# Designing a minibinder for a Bacteroidota acetyltransferase

The target is a GNAT-family acetyltransferase from Bacteroidota.

Target sequence: MNTKKINILNYKHDYSHYFEEYNKEWIEKDFSLEPKDKYVLENPEEAIIMSGGKILFAELDGSIIGTVALMKISDEIVELTKMAVGRKWQGLGAGRLLCSSAISEAKKMNFKKIILYSNTRLERALELYRKLGFIELPSEDGMYQRANIKMGISLI

Starting binder, 69 residues: MSELVAEARRLLRRYPDNPEKQSFIAWRAEQLAEEMEENGESERDYMRALADAVGGKNPDEAERILEEQ

The two are predicted to dock like this:
Amino acid sequence: MNTKKINILNYKHDYSHYFEEYNKEWIEKDFSLEPKDKYVLENPEEAIIMSGGKILFAELDGSIIGTVALMKISDEIVELTKMAVGRKWQGLGAGRLLCSSAISEAKKMNFKKIILYSNTRLERALELYRKLGFIELPSEDGMYQRANIKMGISLI
Amino acid sequence: MSELVAEARRLLRRYPDNPEKQSFIAWRAEQLAEEMEENGESERDYMRALADAVGGKNPDEAERILEEQ
């Protein structure tokens, strides 16, 4: 139960370093940063914003505490990716709010499906995705070296 | 989607200025191909060939793709 007020904000340039830093933190801690991830995290405007995607931020008491991206695959399908909550602010419900807000945004953008890739080691994230209605999908090897599970949710 | 194709063709015509961008574009093309419906089989094949070319896996495909425009 979280009594604090967390706000969801849209991307702006001044927030780009939070996107990069929070995501590098968890990727480098438990995995390794792949070249394509490094490009996305260091160039979010080109990789995501200008390509038809969206990046959201969670804010609490003037601090940016987390982020999530919707990265466009096609006119119908978007990837939910690069979700991170700063270590200091975990356990406050920010991850759930970020993910549920991303689902709402994908609907408003007229996508029909969200997919994501994750790892079975990330138990709290998987539990969150399942509670929000994501189901496991067949996955081909090699999409991310760190990923061993693909999930999706239909928006229609 | 046409923007991804356009960027990939630019990379094929010139030496990559950013190997991380090349890796990203190749990966995105492959991801799109995986999500394409069966009835788009020739377009799926094109996207996979484009991904291989951009990723440096098949230089003969890079040359062929540039010739087909």

The site spans a helical stretch (target Pro35 to Ser51), strands bearing Met71, Ile73, Glu79 and Lys150, and a loop carrying Met143 and Tyr144. The binder meets it with its second helix. All structures and binding effects here are computed, not measured. Each design mutates the best one so far, the baseline.

## 1. E34D

In predicted binding, E34D is neither a gain nor a loss. Binder Glu34, on helix 2, rests against target Met143; the shorter aspartate lies against the like-charged Glu140 instead, apparently at little cost. The baseline stands.

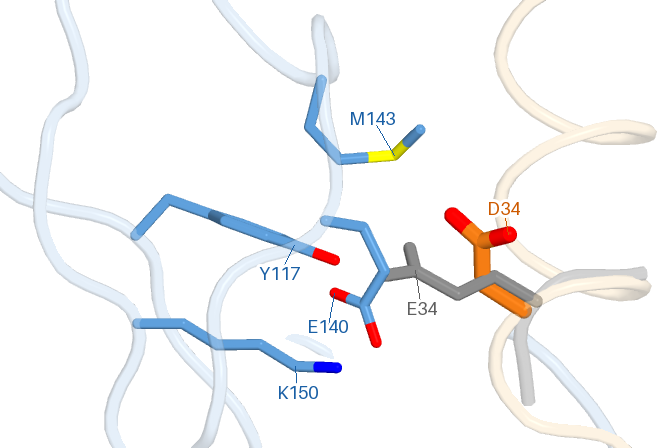
E34D near target Glu140 and Met143, with the old side chain gray, the new one orange and target residues blue. Throughout, dashed lines are the polar contacts of just the one model drawn; only those that persist from model to model count as bonds in the text.

## 2. K21V + F24L

With K21V + F24L, binding is predicted to weaken. Binder Lys21 and Phe24 share target Tyr39, and the phenyl ring also touches Lys36, Val40, Ala47 and Met71. Smaller side chains may underfill this surface, but the variant has no reliable pose to inspect.

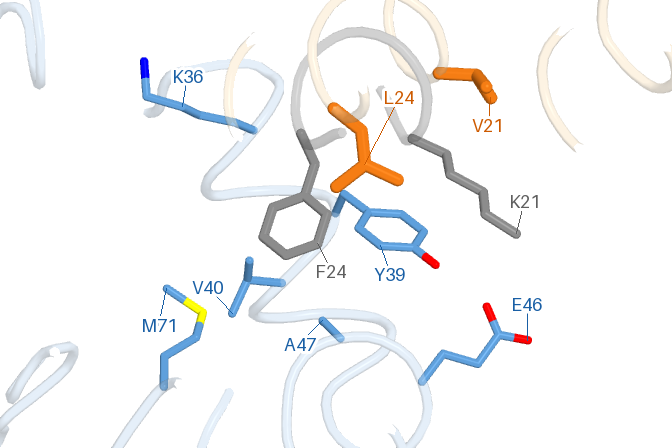
K21V + F24L laid onto the earlier pose, near target Tyr39, Val40 and Met71.

## 3. W27F

W27F increases predicted affinity. Binder Phe27 keeps the tryptophan's packing against target Lys36, Met143 and Tyr144, while giving up Met71 and a hydrogen bond to the Met143 backbone. The smaller ring may seat the helix better, since binder Ser23 now reaches target Pro35. This becomes the baseline.

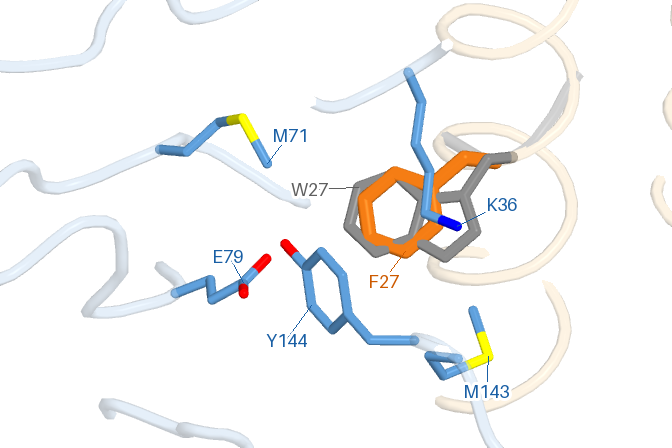
W27F among target Lys36, Met143 and Tyr144.

## 4. Q31R + E37R

Against Q31R + E37R, the baseline is expected to remain the better binder. Binder Arg31 turns the glutamine's hydrogen bond with target Glu79 into a salt bridge, and Arg37 pairs with target Glu140. But the pose shifts, bringing binder Glu41 and Asp45 near target Glu76 and Asp75. That repulsion may outweigh the new pairs.

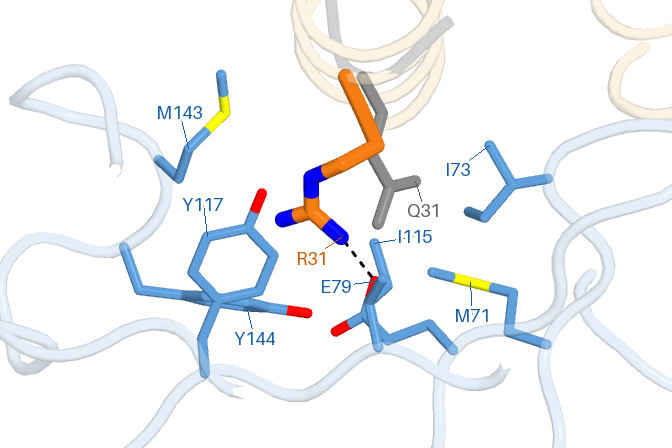
Q31R near target Ile73, Glu79 and Tyr117.

## 5. E35R

I'd call E35R a predicted loser. Arginine still leans on target Ile77, but the salt bridge from binder Glu35 to target Lys150 is gone. That lysine probably wants an acid opposite it.

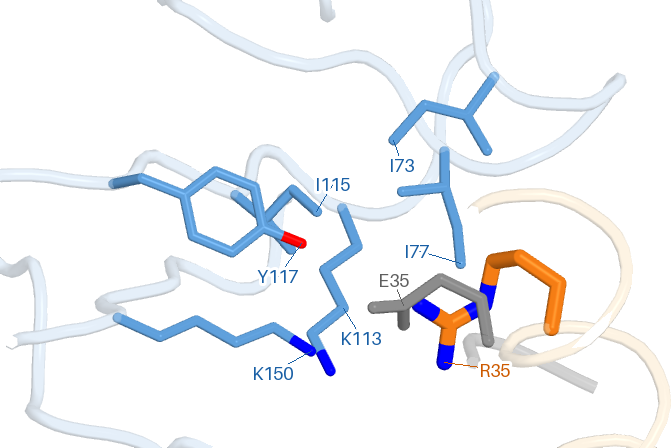
E35R near target Ile77 and Lys150.

## 6. E34T

E34T is predicted to be level with the baseline. Here binder Glu34 hydrogen-bonds to target Tyr117, Ser139 and the Glu140 backbone, and pairs with Lys150. Threonine merely rests against Glu140 and Met143, so those polar bonds seem dispensable. We keep glutamate.

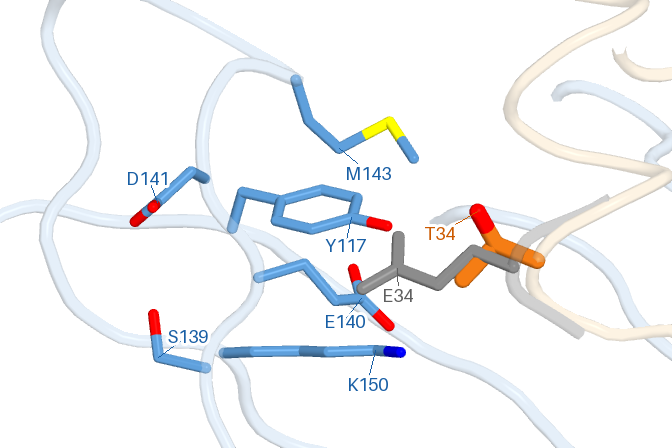
E34T near target Tyr117, Glu140 and Lys150.

## 7. F24Q + R48A

Introduce F24Q + R48A, and modelled binding weakens sharply, leaving no dependable pose. Glutamine puts a polar group on the largely nonpolar patch under binder Phe24, while alanine removes the salt bridge from Arg48, on helix 3, to target Glu140. Either could be responsible.

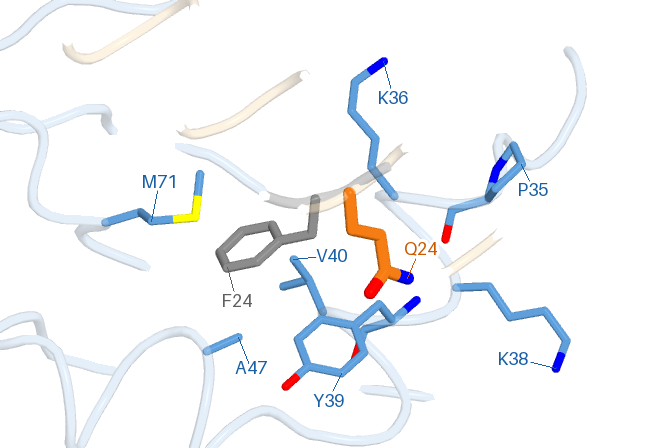
F24Q laid onto the earlier pose, near target Tyr39, Val40 and Ala47.

## 8. S23L + F27Q

S23L + F27Q greatly decreases predicted affinity, and the binder cannot be placed with confidence. Binder Ser23 sits against target Pro35 and hydrogen-bonds to the Lys36 backbone, so leucine may crowd it. Glutamine also removes the ring lying against target Met143 and Tyr144.

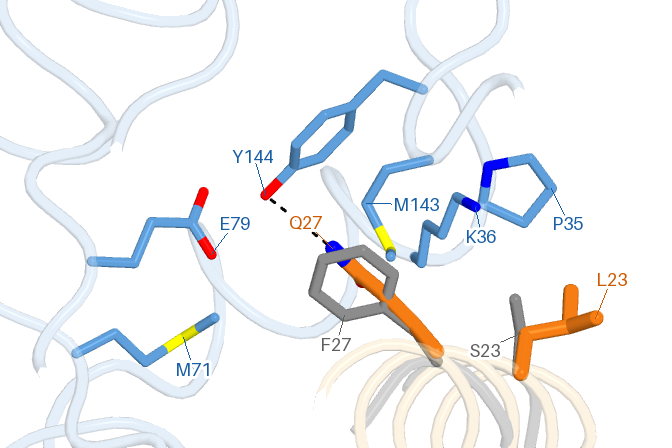
S23L + F27Q near target Pro35, Lys36 and Tyr144.

## 9. Q31Y + R48H

The baseline is predicted to far outperform Q31Y + R48H, whose pose is uncertain. Tyrosine may be too bulky where binder Gln31 fits against target Ile73, Met143 and Glu79. Histidine, short and mostly neutral, is unlikely to preserve the Arg48 bridge to target Glu140.

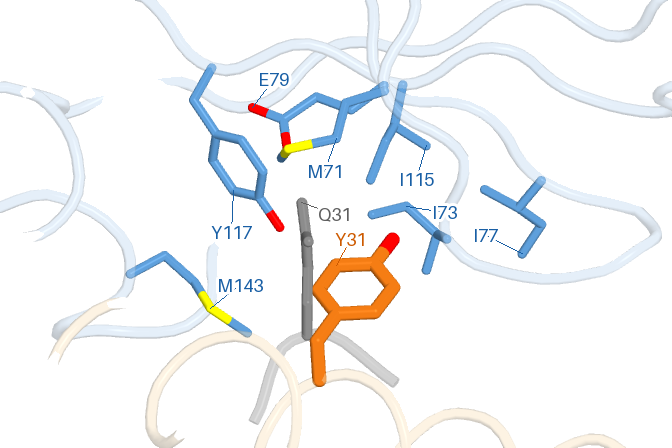
Q31Y near target Ile73, Glu79 and Met143.

## 10. Q31R + E37R + K57P

I'd call Q31R + E37R + K57P a heavy predicted loser, with no trustworthy pose. It adds a proline to the mutations of design 4. Binder Lys57 lies in a loop with no lasting target contact, so any further harm may come through the backbone.

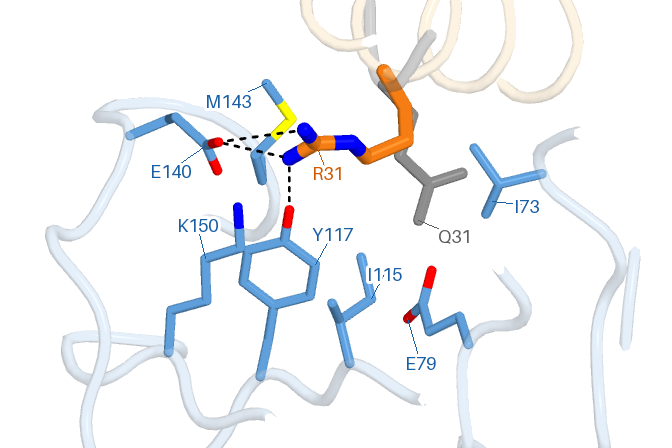
Q31R near target Glu79, Tyr117 and Met143.

## 11. E37R + M47A

E37R + M47A is a predicted improvement. Binder Glu37 had no stable partner, whereas arginine pairs with target Glu140; binder Glu38 also gains a bridge to target Lys150. Position 47, on helix 3, has no steady contact before or after, yet I can't rule out a contribution. Both are carried forward, and the result casts suspicion on Arg31 in designs 4 and 10.

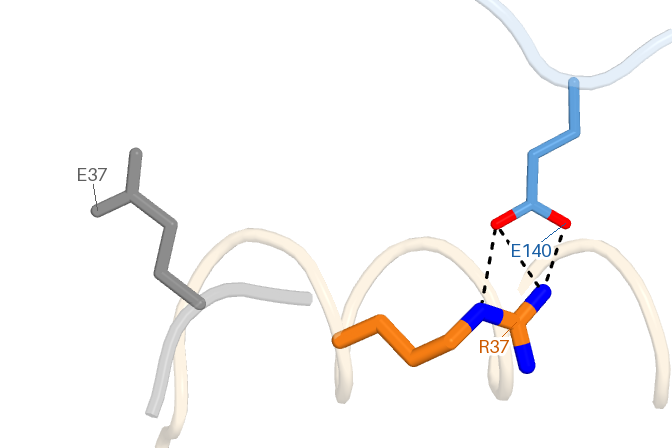
E37R near target Glu140, with the old binder laid onto the new pose.

## 12. L32I + A49N + D52V

With L32I + A49N + D52V, binding is expected to improve. On helix 3, binder Val52 settles against target Ser51, which aspartate only grazed, and forms a backbone hydrogen bond to it. Asn49, like the alanine, just brushes target Ile73 and Ser74. Ile32 eases away from Ile73, while binder Glu35 gains packing there and on Ile115. The credit can't be divided, and all three enter the baseline.

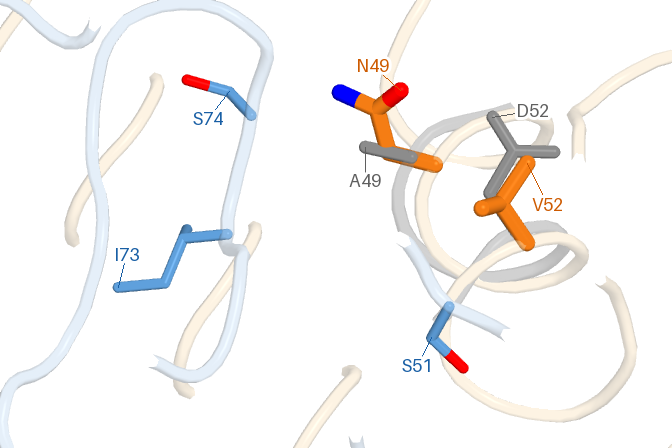
A49N + D52V near target Ser51, Ile73 and Ser74.

## 13. K21Q

K21Q decreases modelled affinity. Glutamine still lies against target Tyr39 and adds a hydrogen bond to it, but loses the salt bridge from binder Lys21 to target Glu46. The positive charge seems the more valuable.

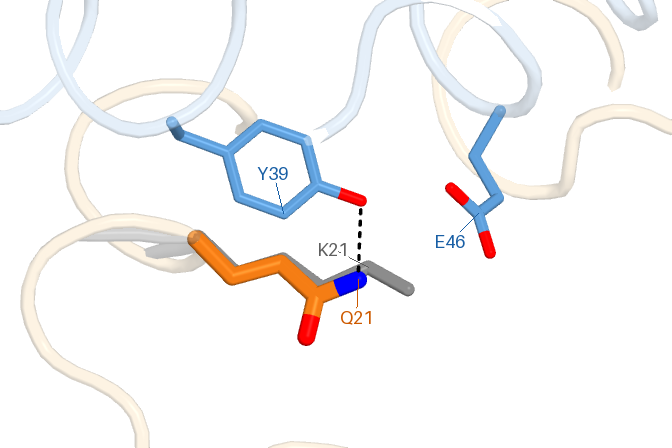
K21Q beside target Tyr39 and Glu46.

## 14. F27W + R37E

Against F27W + R37E, the baseline is by far the better predicted binder. Binder Trp27 touches the same target residues as phenylalanine and regains its bond to the Met143 backbone, while neither residue at 37 now has a steady partner. The contacts don't explain the drop, though its direction agrees with designs 3 and 11.

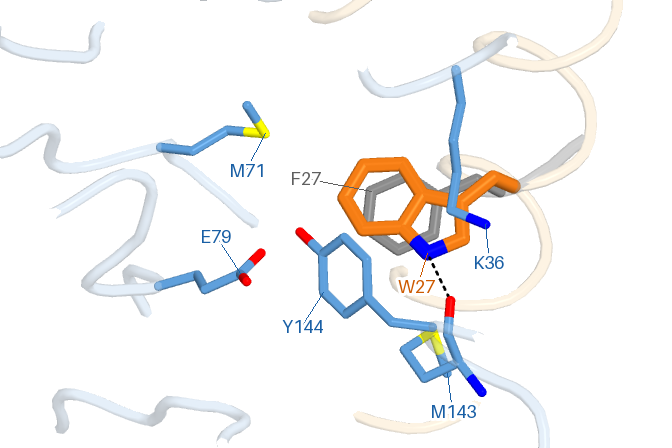
F27W among target Met71, Met143 and Tyr144.

## 15. E34P + N58F

I'd call E34P + N58F a major predicted loss. Proline gives up binder Glu34's contacts with target Met143 and Lys150, and loop position 58 stays unengaged. Since aspartate and threonine were tolerated at 34, I suspect proline distorts the helix, though Phe58 may share the blame.

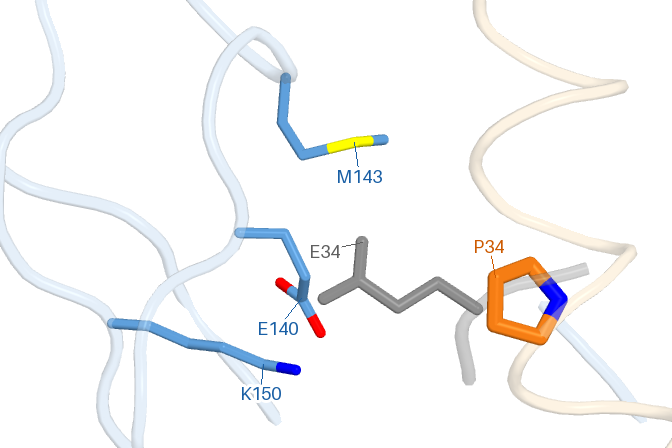
E34P near target Glu140, Met143 and Lys150.

## 16. N49G + V54Y

In predicted binding, N49G + V54Y is a long step backward. Both helix 3 positions lose their faint contacts, Asn49 with target Ile73 and Ser74, and Val54 with Glu46. Binder Met36 and Asn39 also leave target Ser74 and Ile77. Glycine may loosen the helix, or tyrosine disturb its packing.

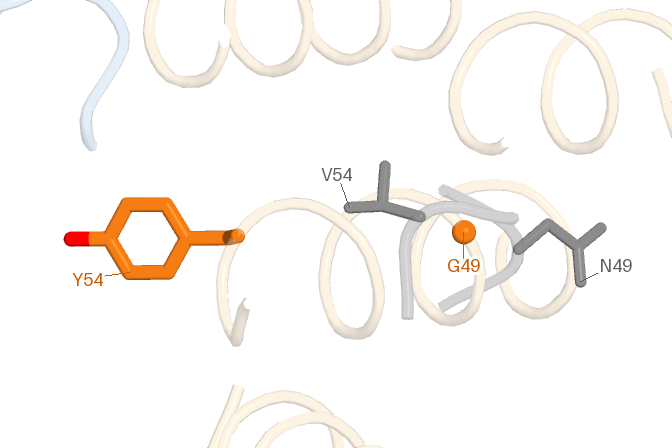
N49G + V54Y, with the old binder laid onto the new pose and no target residue close enough to draw.

## 17. E7K + S23A

With E7K + S23A, binding is predicted to improve. Binder Ala23 keeps serine's packing on target Pro35 and Lys36 without the hydrogen bond, and Phe24 regains Lys36. Position 7, on helix 1, makes no steady contact either way. Alanine's helix preference or lysine's charge could be helping; both join the baseline.

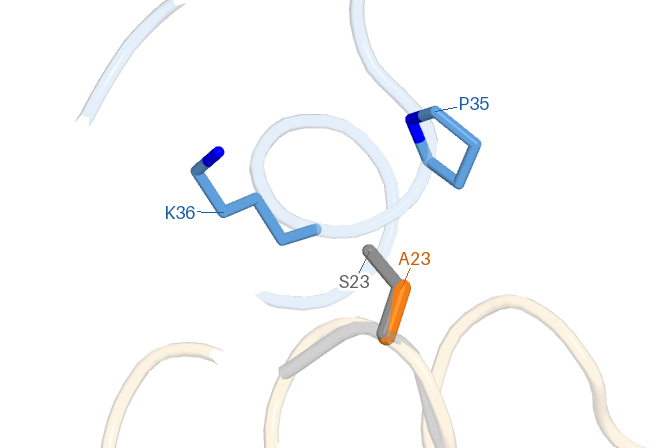
S23A against target Pro35 and Lys36.

## 18. F24L + A53L

F24L + A53L sharply decreases predicted affinity. Binder Leu24 keeps target Lys36, Tyr39 and Val40 but no longer reaches Ala47. On helix 3, Leu53 loses alanine's light touch on target Glu46, Ala47 and Ser51. A poorer fit around Ala47 is plausible, from either mutation.

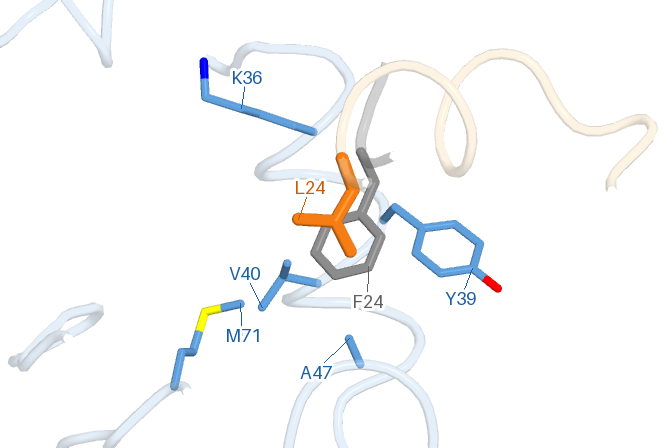
F24L near target Tyr39, Val40 and Ala47.

## The resulting binder

Design 17 is the best overall, carrying E7K + S23A + W27F + L32I + E37R + M47A + A49N + D52V. It is predicted to bind far better than the start, with a confidently modelled interface.

Final sequence: MSELVAKARRLLRRYPDNPEKQAFIAFRAEQIAEEMRENGESERDYARNLAVAVGGKNPDEAERILEEQ

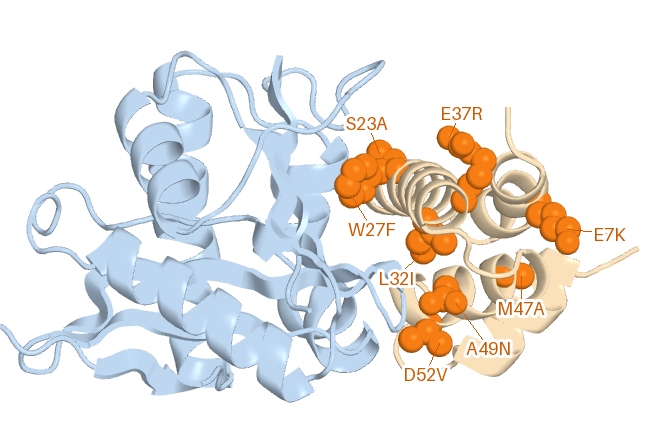
The final complex, target pale blue and binder pale orange, with side chains that differ from the start as orange spheres.

## What this target wants

The predictions favor an interface carried by binder helix 2. Phe24 covers target Tyr39, Val40 and Ala47, and every design replacing it fares worse, though always alongside another mutation. At 27, phenylalanine is preferred to tryptophan against target Met143 and Tyr144. A small residue seems to suit 23, and glutamine 31, opposite target Glu79.

They also favor complementary charges: binder Lys21 facing target Glu46, and Glu35 facing Lys150, each supported by a single mutation. Binder Glu20 and Glu38 pair with target Lys38 and Lys150 but were never varied. Position 34 is more forgiving. Arg37 and Val52 belong to favored combinations, although only valine keeps a steady contact, with target Ser51.

Avoid removing the charge at 21 or reversing it at 35, and be wary of bulk at 23 and 31 or of proline and glycine within helices. Extra hydrogen bonds and salt bridges do not by themselves mean better predicted binding.